The target is holo-[acyl-carrier-protein] synthase from Salmonella enteritidis PT4.

Target sequence: MAILGLGTDIVEIARIEAVISRSGERLARRVLSDNEWAIWETHQQPVRFLAKRFAVKEAAAKAFGTGIRNGLAFNQFEVFNDELGKPRLRLWGEALTLAEKLGVAHMHVTLADERHYACATVILES

Starting antibody Fv, with heavy (H:) and light (L:) chains each numbered sequentially: VH: QVQLVQSGAEVKKPGASVKVSCKAFGYNFLMYDIHWVRQAPGQGLEWVGWIDPLDGETNYAQKFQGRVTMTRDTSISTAYMELSRLRSDDTAVYYCARPRSLFLPIAIWGQGTMVTVSS VL: DIQMTQSPSSVSASVGDRVTIACRASESISTSLNWYQQRPGKAPQLLIYAASRLQSGVPSRFSGSGSGTDFTLTINSLQPEDFATYYCQQEYTDTWTFGGGTKLEIK

Structure prediction before any mutation:
Amino acid sequence: MAILGLGTDIVEIARIEAVISRSGERLARRVLSDNEWAIWETHQQPVRFLAKRFAVKEAAAKAFGTGIRNGLAFNQFEVFNDELGKPRLRLWGEALTLAEKLGVAHMHVTLADERHYACATVILES
Amino acid sequence: QVQLVQSGAEVKKPGASVKVSCKAFGYNFLMYDIHWVRQAPGQGLEWVGWIDPLDGETNYAQKFQGRVTMTRDTSISTAYMELSRLRSDDTAVYYCARPRSLFLPIAIWGQGTMVTVSS
Amino acid sequence: DIQMTQSPSSVSASVGDRVTIACRASESISTSLNWYQQRPGKAPQLLIYAASRLQSGVPSRFSGSGSGTDFTLTINSLQPEDFATYYCQQEYTDTWTFGGGTKLEIK
């Protein structure tokens, strides 16, 4: 068992709010998977929801060491909560292919927020 | 490396059209809008519009509405700006640019394409 | 479209000087104001976003302030590389506009 990658990201919530207020759903569609979108549409705190998801996906891209390039997209990194409420990652499409190629067996996600910021860390393990 | 590379300089007559290309390297072309900004010699910056490369949605500055068309070819990661019914005051350097990240301002610029409109 | 008015249009100053550039919006844009630097023959470079946030790699002698309609870029202790043209730009709406620019020249 080895750590294959580690990434962290900090997102300013007010910046997300400002961009969304002028761009609407278009940018949320780039960030959110279909399952996340269904939750987001009726979420009580849509700006904070999006900011937290974006922070995890940026952290994940850093952990893979690639950034968002070639066929990778943010909506291929789906964040969900397990039965205990613990944040987890599910990968789709090109992101899944990359994880399989690199031998990723486990993905660990943590997420925190406060009034102004959201922070996420992702660890990839063989 | 993330990079935007534009087509070469153009010389056109009044009334003609010009089509400038902007080829993206080192990132997923579909994830970020491409903006176009022009600058006439000795003058300031002027935003022309943007294109969303995923679905081709565009948004143009009112001054250019009806004369500008932005398109893209996703198979070669290339955006295009076409300006029609050229006038001498369309002489400018035309830049393409993208945001550094989805929620940050434009910060990655192409090298610019000089378009000269003269009789 | 939202009009952006910069003043002054040009400034003559010496290395080491403090310079202040103003930008006024025709209507409130909250803090959705960016500042760009352009050296001759080069593409613009982002200096400040959200009125006061320094872009990564920008020296701390640059600062921005303001909200609503009135904004200021301040350069403390000018360096030779700071002689350039500066533009404000609003992104409050989906139809962006730039100010007319302020050319900063060596005295």

All structures are predicted, and every binding outcome is computed from them rather than measured.

Round 1 changes H:leucine 102 to aspartate, and the variant is predicted to bind far more weakly than the starting design. In CDR-H3, H:Leu102 rests against Arg30, Phe54 and Phe74 of the target, whose residues carry no prefix. With aspartate, the antibody cannot be placed reliably, probably because a short, charged side chain suits this aromatic patch poorly. The starting design remains the running best.

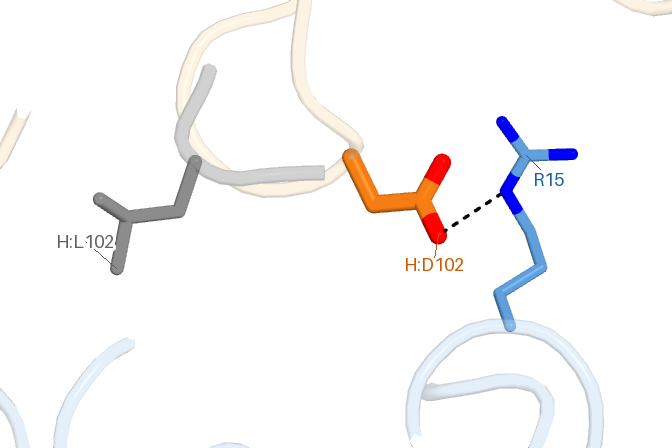
H:leucine 102 to aspartate with Arg15, old binder overlaid on the new pose; old side chains are gray, new ones orange and target residues blue. In every panel, a dashed line is a polar contact in that particular model; the text counts only contacts that most of the models share.

Round 2 combines H:asparagine 28 to glutamate, H:tryptophan 50 to glutamate, H:aspartate 52 to tyrosine and L:arginine 53 to tyrosine. The predicted effect is negative, and the set is dropped. H:Glu28 still hydrogen bonds to the target backbone around Leu72, and H:Glu50 replaces packing against Arg26 with a salt bridge. However, H:Tyr52 gives up salt bridges to Arg26 and Arg30, H:Asp33 loses its bridge to Arg26, and L:Tyr53 meets Glu12 without a complementary charge. The lost ion pairs may outweigh the new one.

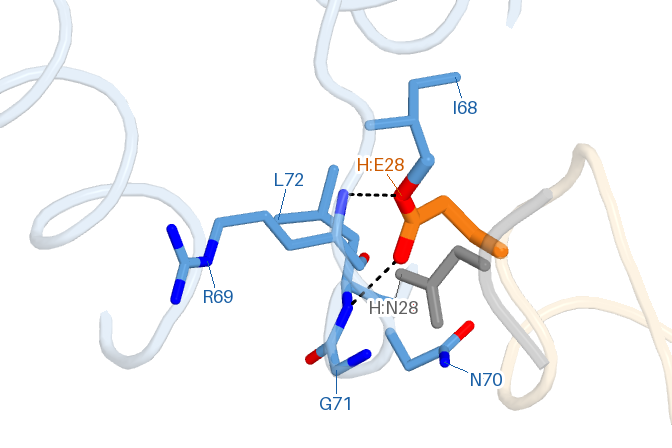
H:asparagine 28 to glutamate, overlaid, with target residues Ile68 through Leu72.

Round 3 introduces H:asparagine 28 to tyrosine, H:serine 101 to tyrosine, H:phenylalanine 103 to tyrosine and L:threonine 95 to serine. Predicted binding is about the same, so the running best stands. The pose shifts, and H:Tyr28 exchanges hydrogen bonds for a nonpolar surface that includes Ile68, Phe74 and Phe77. H:Tyr32 takes over the hydrogen bond to Glu58 from H:Ser101, while H:Tyr103 moves toward Val11 and Glu12. Gains and losses appear to cancel.

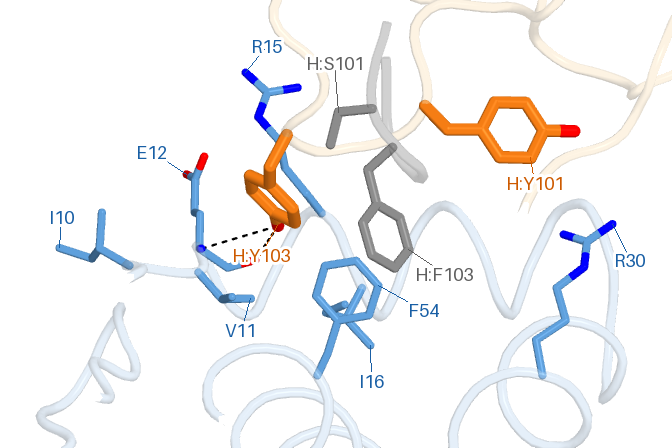
H:phenylalanine 103 and H:serine 101 to tyrosine, overlaid, with Val11, Glu12, Arg15, Arg30 and Phe54.

Round 4 changes H:leucine 54 to glutamate, H:aspartate 55 to asparagine, H:leucine 104 to lysine and L:tryptophan 96 to phenylalanine. This design is predicted to bind more tightly and becomes the running best. In CDR-L3, L:Phe96 lies against Arg22, which the tryptophan only grazes, and L:Asp94 gains a salt bridge to the same arginine. The substituted heavy-chain residues make little or no contact. The smaller ring may fit Arg22 better, although its contribution is not isolated.

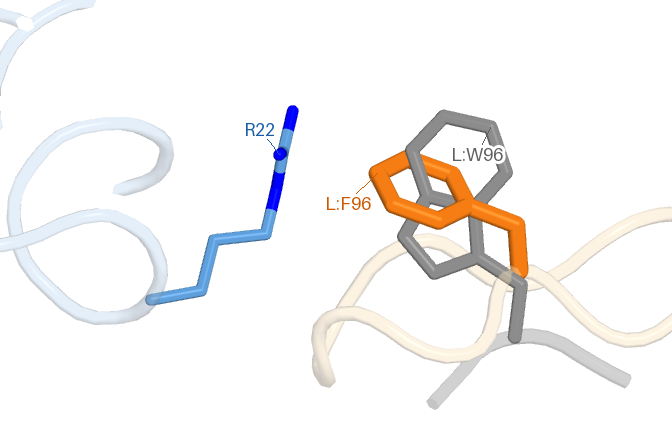
L:tryptophan 96 to phenylalanine, with Arg22.

Round 5 tests H:asparagine 55 to aspartate, L:threonine 31 to serine, L:arginine 53 to lysine and L:aspartate 94 to threonine. The predicted effect is neutral, and none is kept. L:Lys53 preserves the salt bridge to Glu12, whereas L:Thr94 loses the one to Arg22. New contacts from H:Gly26 and H:Asn28 to Arg69 and Ile68 may compensate.

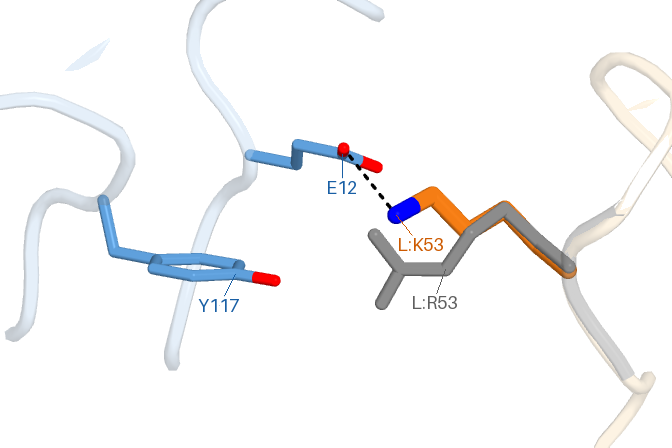
L:arginine 53 to lysine, with Glu12 and Tyr117.

In round 6, the combination of H:aspartate 33 to tryptophan, H:aspartate 52 to glutamate, H:proline 53 to glutamine and H:lysine 104 to serine is predicted to weaken binding greatly and is discarded. In the running best, H:Asp33 of CDR-H1 and H:Asp52 of CDR-H2 each pair with both Arg26 and Arg30 on a target helix. The variant has no dependable pose. Replacing one carboxylate with a bulky ring and extending the other plausibly breaks this network.

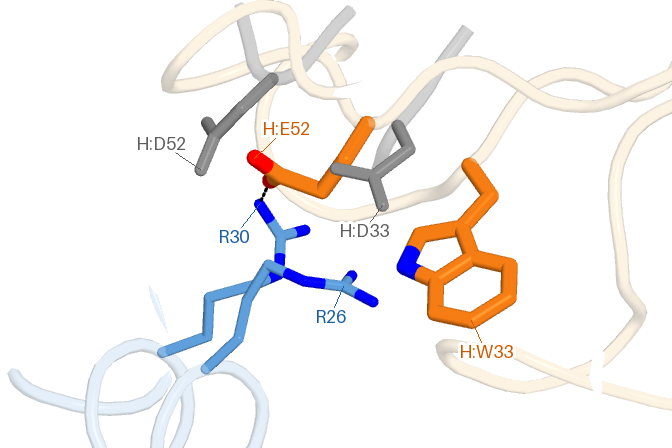
H:aspartate 52 to glutamate and H:aspartate 33 to tryptophan, with Arg26 and Arg30.

Round 7 changes only H:methionine 31 to glutamate, leaving predicted binding essentially unchanged. The residue's hydrogen bond to Arg30 comes from its backbone and survives, while the glutamate contacts Ile68 and Ala73 and bonds to the backbone of Phe74. This reliance on the main chain may explain the tolerance. The running best keeps methionine.

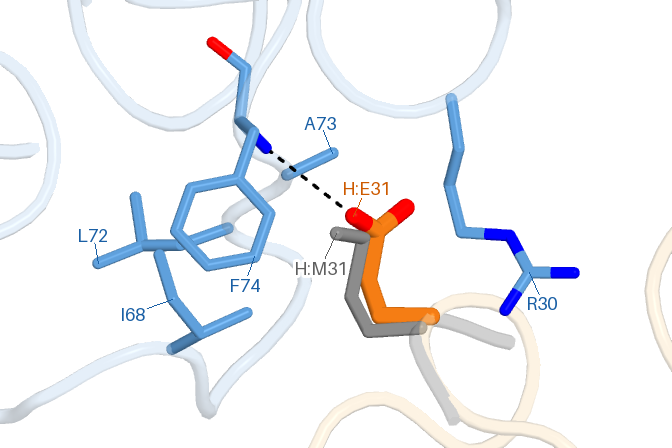
H:methionine 31 to glutamate, with Arg30, Ile68, Ala73 and Phe74.

Round 8 brings together H:asparagine 28 to serine, H:leucine 102 to phenylalanine, H:proline 105 to tyrosine and L:glutamate 91 to glutamine. The variant is predicted to bind far worse and is set aside. Its placement is uncertain, so only the old contacts offer clues. Neutral glutamine cannot reproduce the salt bridges from L:Glu91 to Arg15 and Arg22, and larger rings may crowd the sites of H:Leu102 by Phe54 and H:Pro105 by Arg15.

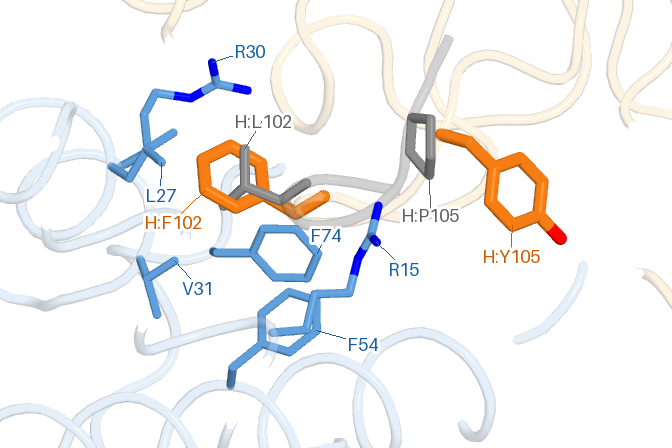
H:leucine 102 to phenylalanine and H:proline 105 to tyrosine, with Arg15, Arg30, Phe54 and Phe74.

Round 9 pairs L:serine 52 to asparagine with L:arginine 53 to lysine, both in CDR-L2. The pair is predicted to boost binding slightly and enters the running best. L:Asn52, like the serine, makes no lasting contact, and L:Lys53 maintains the salt bridge to Glu12. Elsewhere, H:Asn28 regains its hold on Ile68, but the local contacts do not explain the gain.

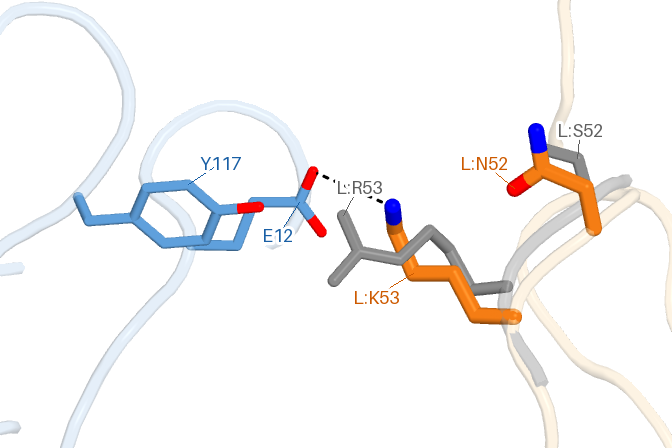
L:arginine 53 to lysine and L:serine 52 to asparagine, with Glu12 and Tyr117.

Round 10 changes H:glycine 26 to aspartate, H:aspartate 33 to valine, H:aspartate 52 to glutamate and L:phenylalanine 96 to aspartate. The predicted effect is strongly negative, and the running best stands. No reliable complex emerges. The aspartates that hold Arg26 and Arg30 are again both altered, and the ring against Arg22 is removed; either loss could contribute. Extra negative charge alone does not seem to satisfy this arginine-rich surface.

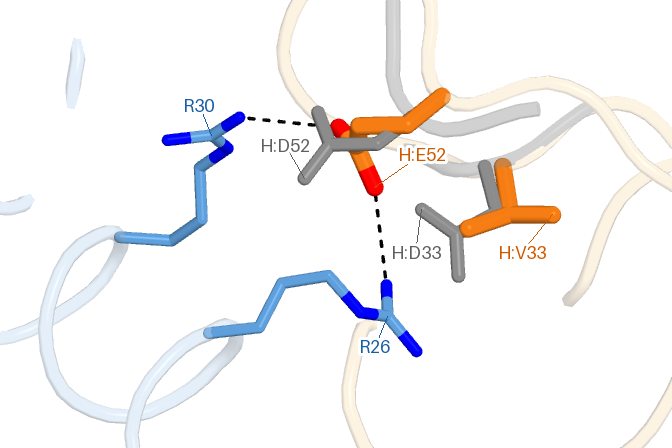
H:aspartate 52 to glutamate and H:aspartate 33 to valine, with Arg26 and Arg30.

With H:methionine 31 to glutamine and H:asparagine 55 to aspartate, the round 11 design is predicted to bind about as well as the running best and is not adopted. H:Gln31 keeps the backbone bond to Arg30 and the contact with Ala73 but loses packing against Arg30 and Ile68, while H:Asp55 only brushes Arg29. New backbone bonds from H:Gly26 and H:Asn28 to Asn70 may offset the losses.

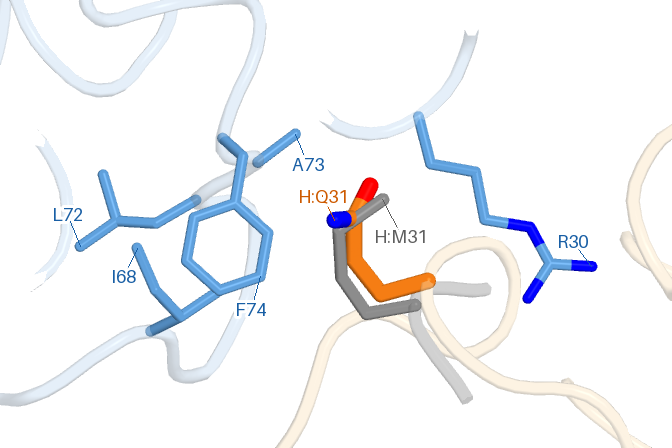
H:methionine 31 to glutamine, with Arg30, Ile68, Ala73 and Phe74.

Round 12 makes a single substitution in CDR-H3, H:phenylalanine 103 to aspartate. It is predicted to strengthen binding slightly and is carried forward. H:Asp103 retains the backbone hydrogen bond to Arg15 and the contact with Phe54 but gives up Ile16, Val19, Ile20 and Val31. Meanwhile, H:Leu102 reaches Leu27 and L:Glu91 settles against Arg22, although L:Asp94 loses its salt bridge. The smaller residue may let its neighbor seat more fully, and its charge may suit the basic surroundings, even though it forms no salt bridge itself.

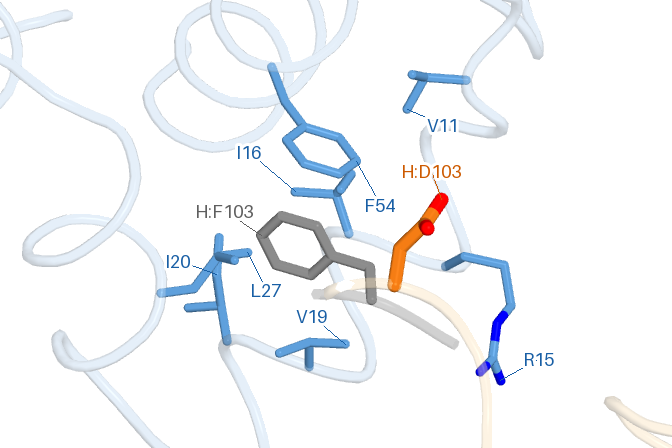
H:phenylalanine 103 to aspartate, with Arg15, Ile16, Val19, Leu27 and Phe54.

Round 13 combines H:aspartate 103 to phenylalanine with L:aspartate 94 to glycine, which is predicted to diminish binding. Neither is kept. The ring recovers its hydrophobic contacts, including Leu27, while H:Leu102 loses Leu27, consistent with the two side chains competing for that surface. L:Gly94 also gives up marginal contacts with Ser23 and Arg26 and may share responsibility.

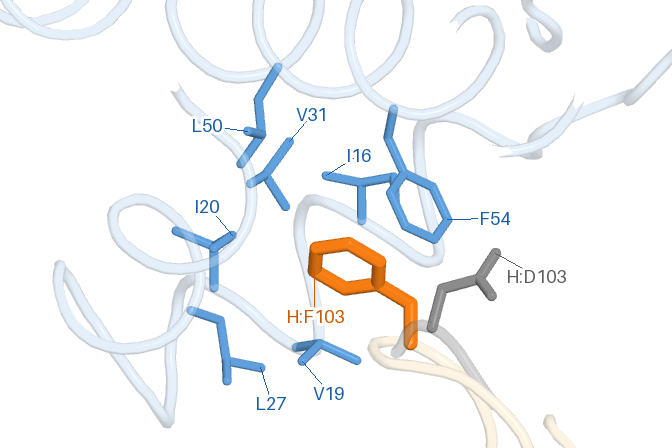
H:aspartate 103 to phenylalanine, with Ile16, Val19, Ile20, Leu27, Val31 and Phe54.

Round 14 changes H:glutamate 57 to aspartate in CDR-H2, with no appreciable predicted effect. The glutamate only just reaches Arg26, and the shorter aspartate makes no persistent contact, suggesting a peripheral position. The running best is retained.

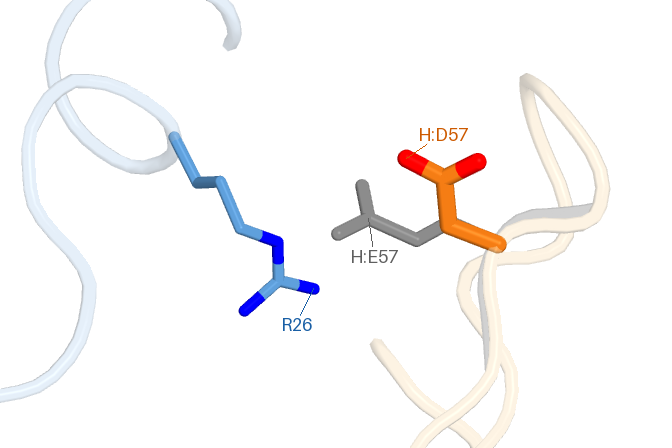
H:glutamate 57 to aspartate, with Arg26.

Round 15 tests H:aspartate 103 to phenylalanine, L:asparagine 52 to serine, L:glutamate 91 to aspartate and L:aspartate 94 to serine. The variant is predicted to bind more weakly and is dropped. L:Asp91 preserves the salt bridges to Arg15 and Arg22 but no longer packs along Arg22. With H:Phe103 restored, H:Leu102 again loses Leu27. This recurrence points toward the phenylalanine, though the light-chain substitutions may also matter.

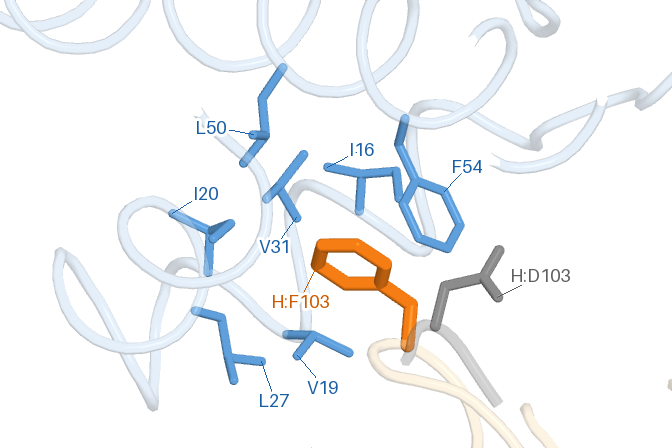
H:aspartate 103 to phenylalanine, with Ile16, Val19, Leu27, Leu50 and Phe54.

Round 16 introduces H:asparagine 28 to leucine, H:aspartate 33 to glutamine, H:aspartate 103 to glutamine and L:aspartate 94 to asparagine. The set is predicted to weaken binding sharply and is not kept. No trustworthy pose results. Three carboxylates become neutral amides, and leucine lacks the polar group with which H:Asn28 bonds to the Leu72 backbone. Loss of the H:Asp33 salt bridges is a likely contributor, but it is not tested alone.

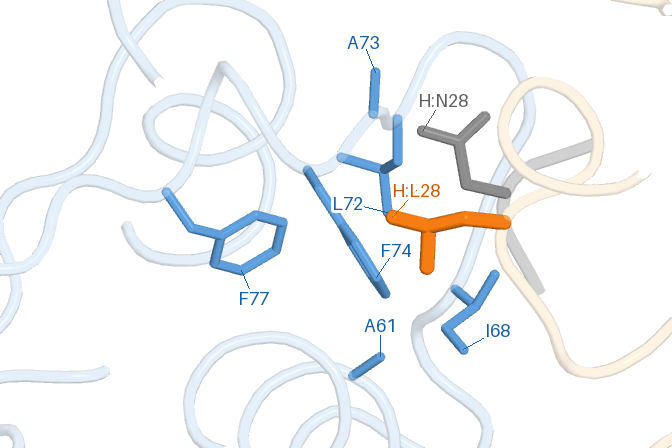
H:asparagine 28 to leucine, overlaid, with Ile68, Leu72, Ala73 and Phe74.

The overall best is the round 12 design, which accumulates the substitutions of rounds 4, 9 and 12 and is predicted to bind far more tightly than the starting Fv.

Final sequence: VH: QVQLVQSGAEVKKPGASVKVSCKAFGYNFLMYDIHWVRQAPGQGLEWVGWIDPENGETNYAQKFQGRVTMTRDTSISTAYMELSRLRSDDTAVYYCARPRSLDKPIAIWGQGTMVTVSS VL: DIQMTQSPSSVSASVGDRVTIACRASESISTSLNWYQQRPGKAPQLLIYAANKLQSGVPSRFSGSGSGTDFTLTINSLQPEDFATYYCQQEYTDTFTFGGGTKLEIK

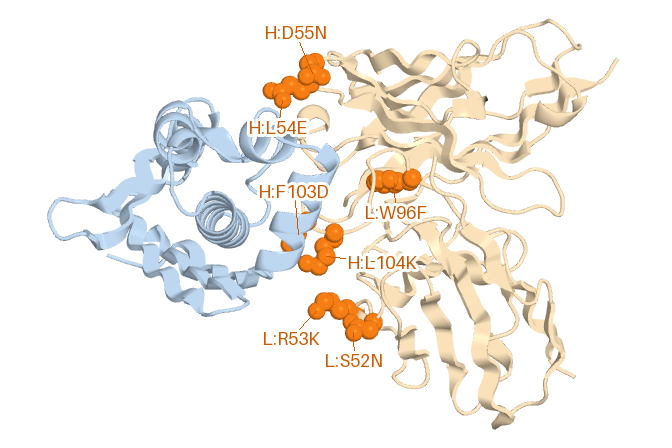
The final complex, with the target pale blue, the binder pale orange and side chains that differ from the start as orange spheres.

The predictions favor a binder that meets this target's helical arginines with well-placed carboxylates: H:Asp33 and H:Asp52 for Arg26 and Arg30, and L:Glu91 for Arg15 and Arg22. Aromatic rings accompany these pairs, with H:Trp50 against Arg26 and L:Phe96 against Arg22, while lysine or arginine at L:53 complements Glu12. In CDR-H3, the favored arrangement is H:Leu102 against Leu27, Phe54 and Phe74, with aspartate slightly preferred to phenylalanine at H:103 despite its sparser contacts. H:31, H:55 and H:57 tolerate the residues tried. The predictions argue most directly against aspartate at H:102. They also disfavor every combination that replaces H:Asp33, H:Asp52 or L:Glu91, including those that conserve the charge at H:52 or L:91, although none of these three positions is tested in isolation.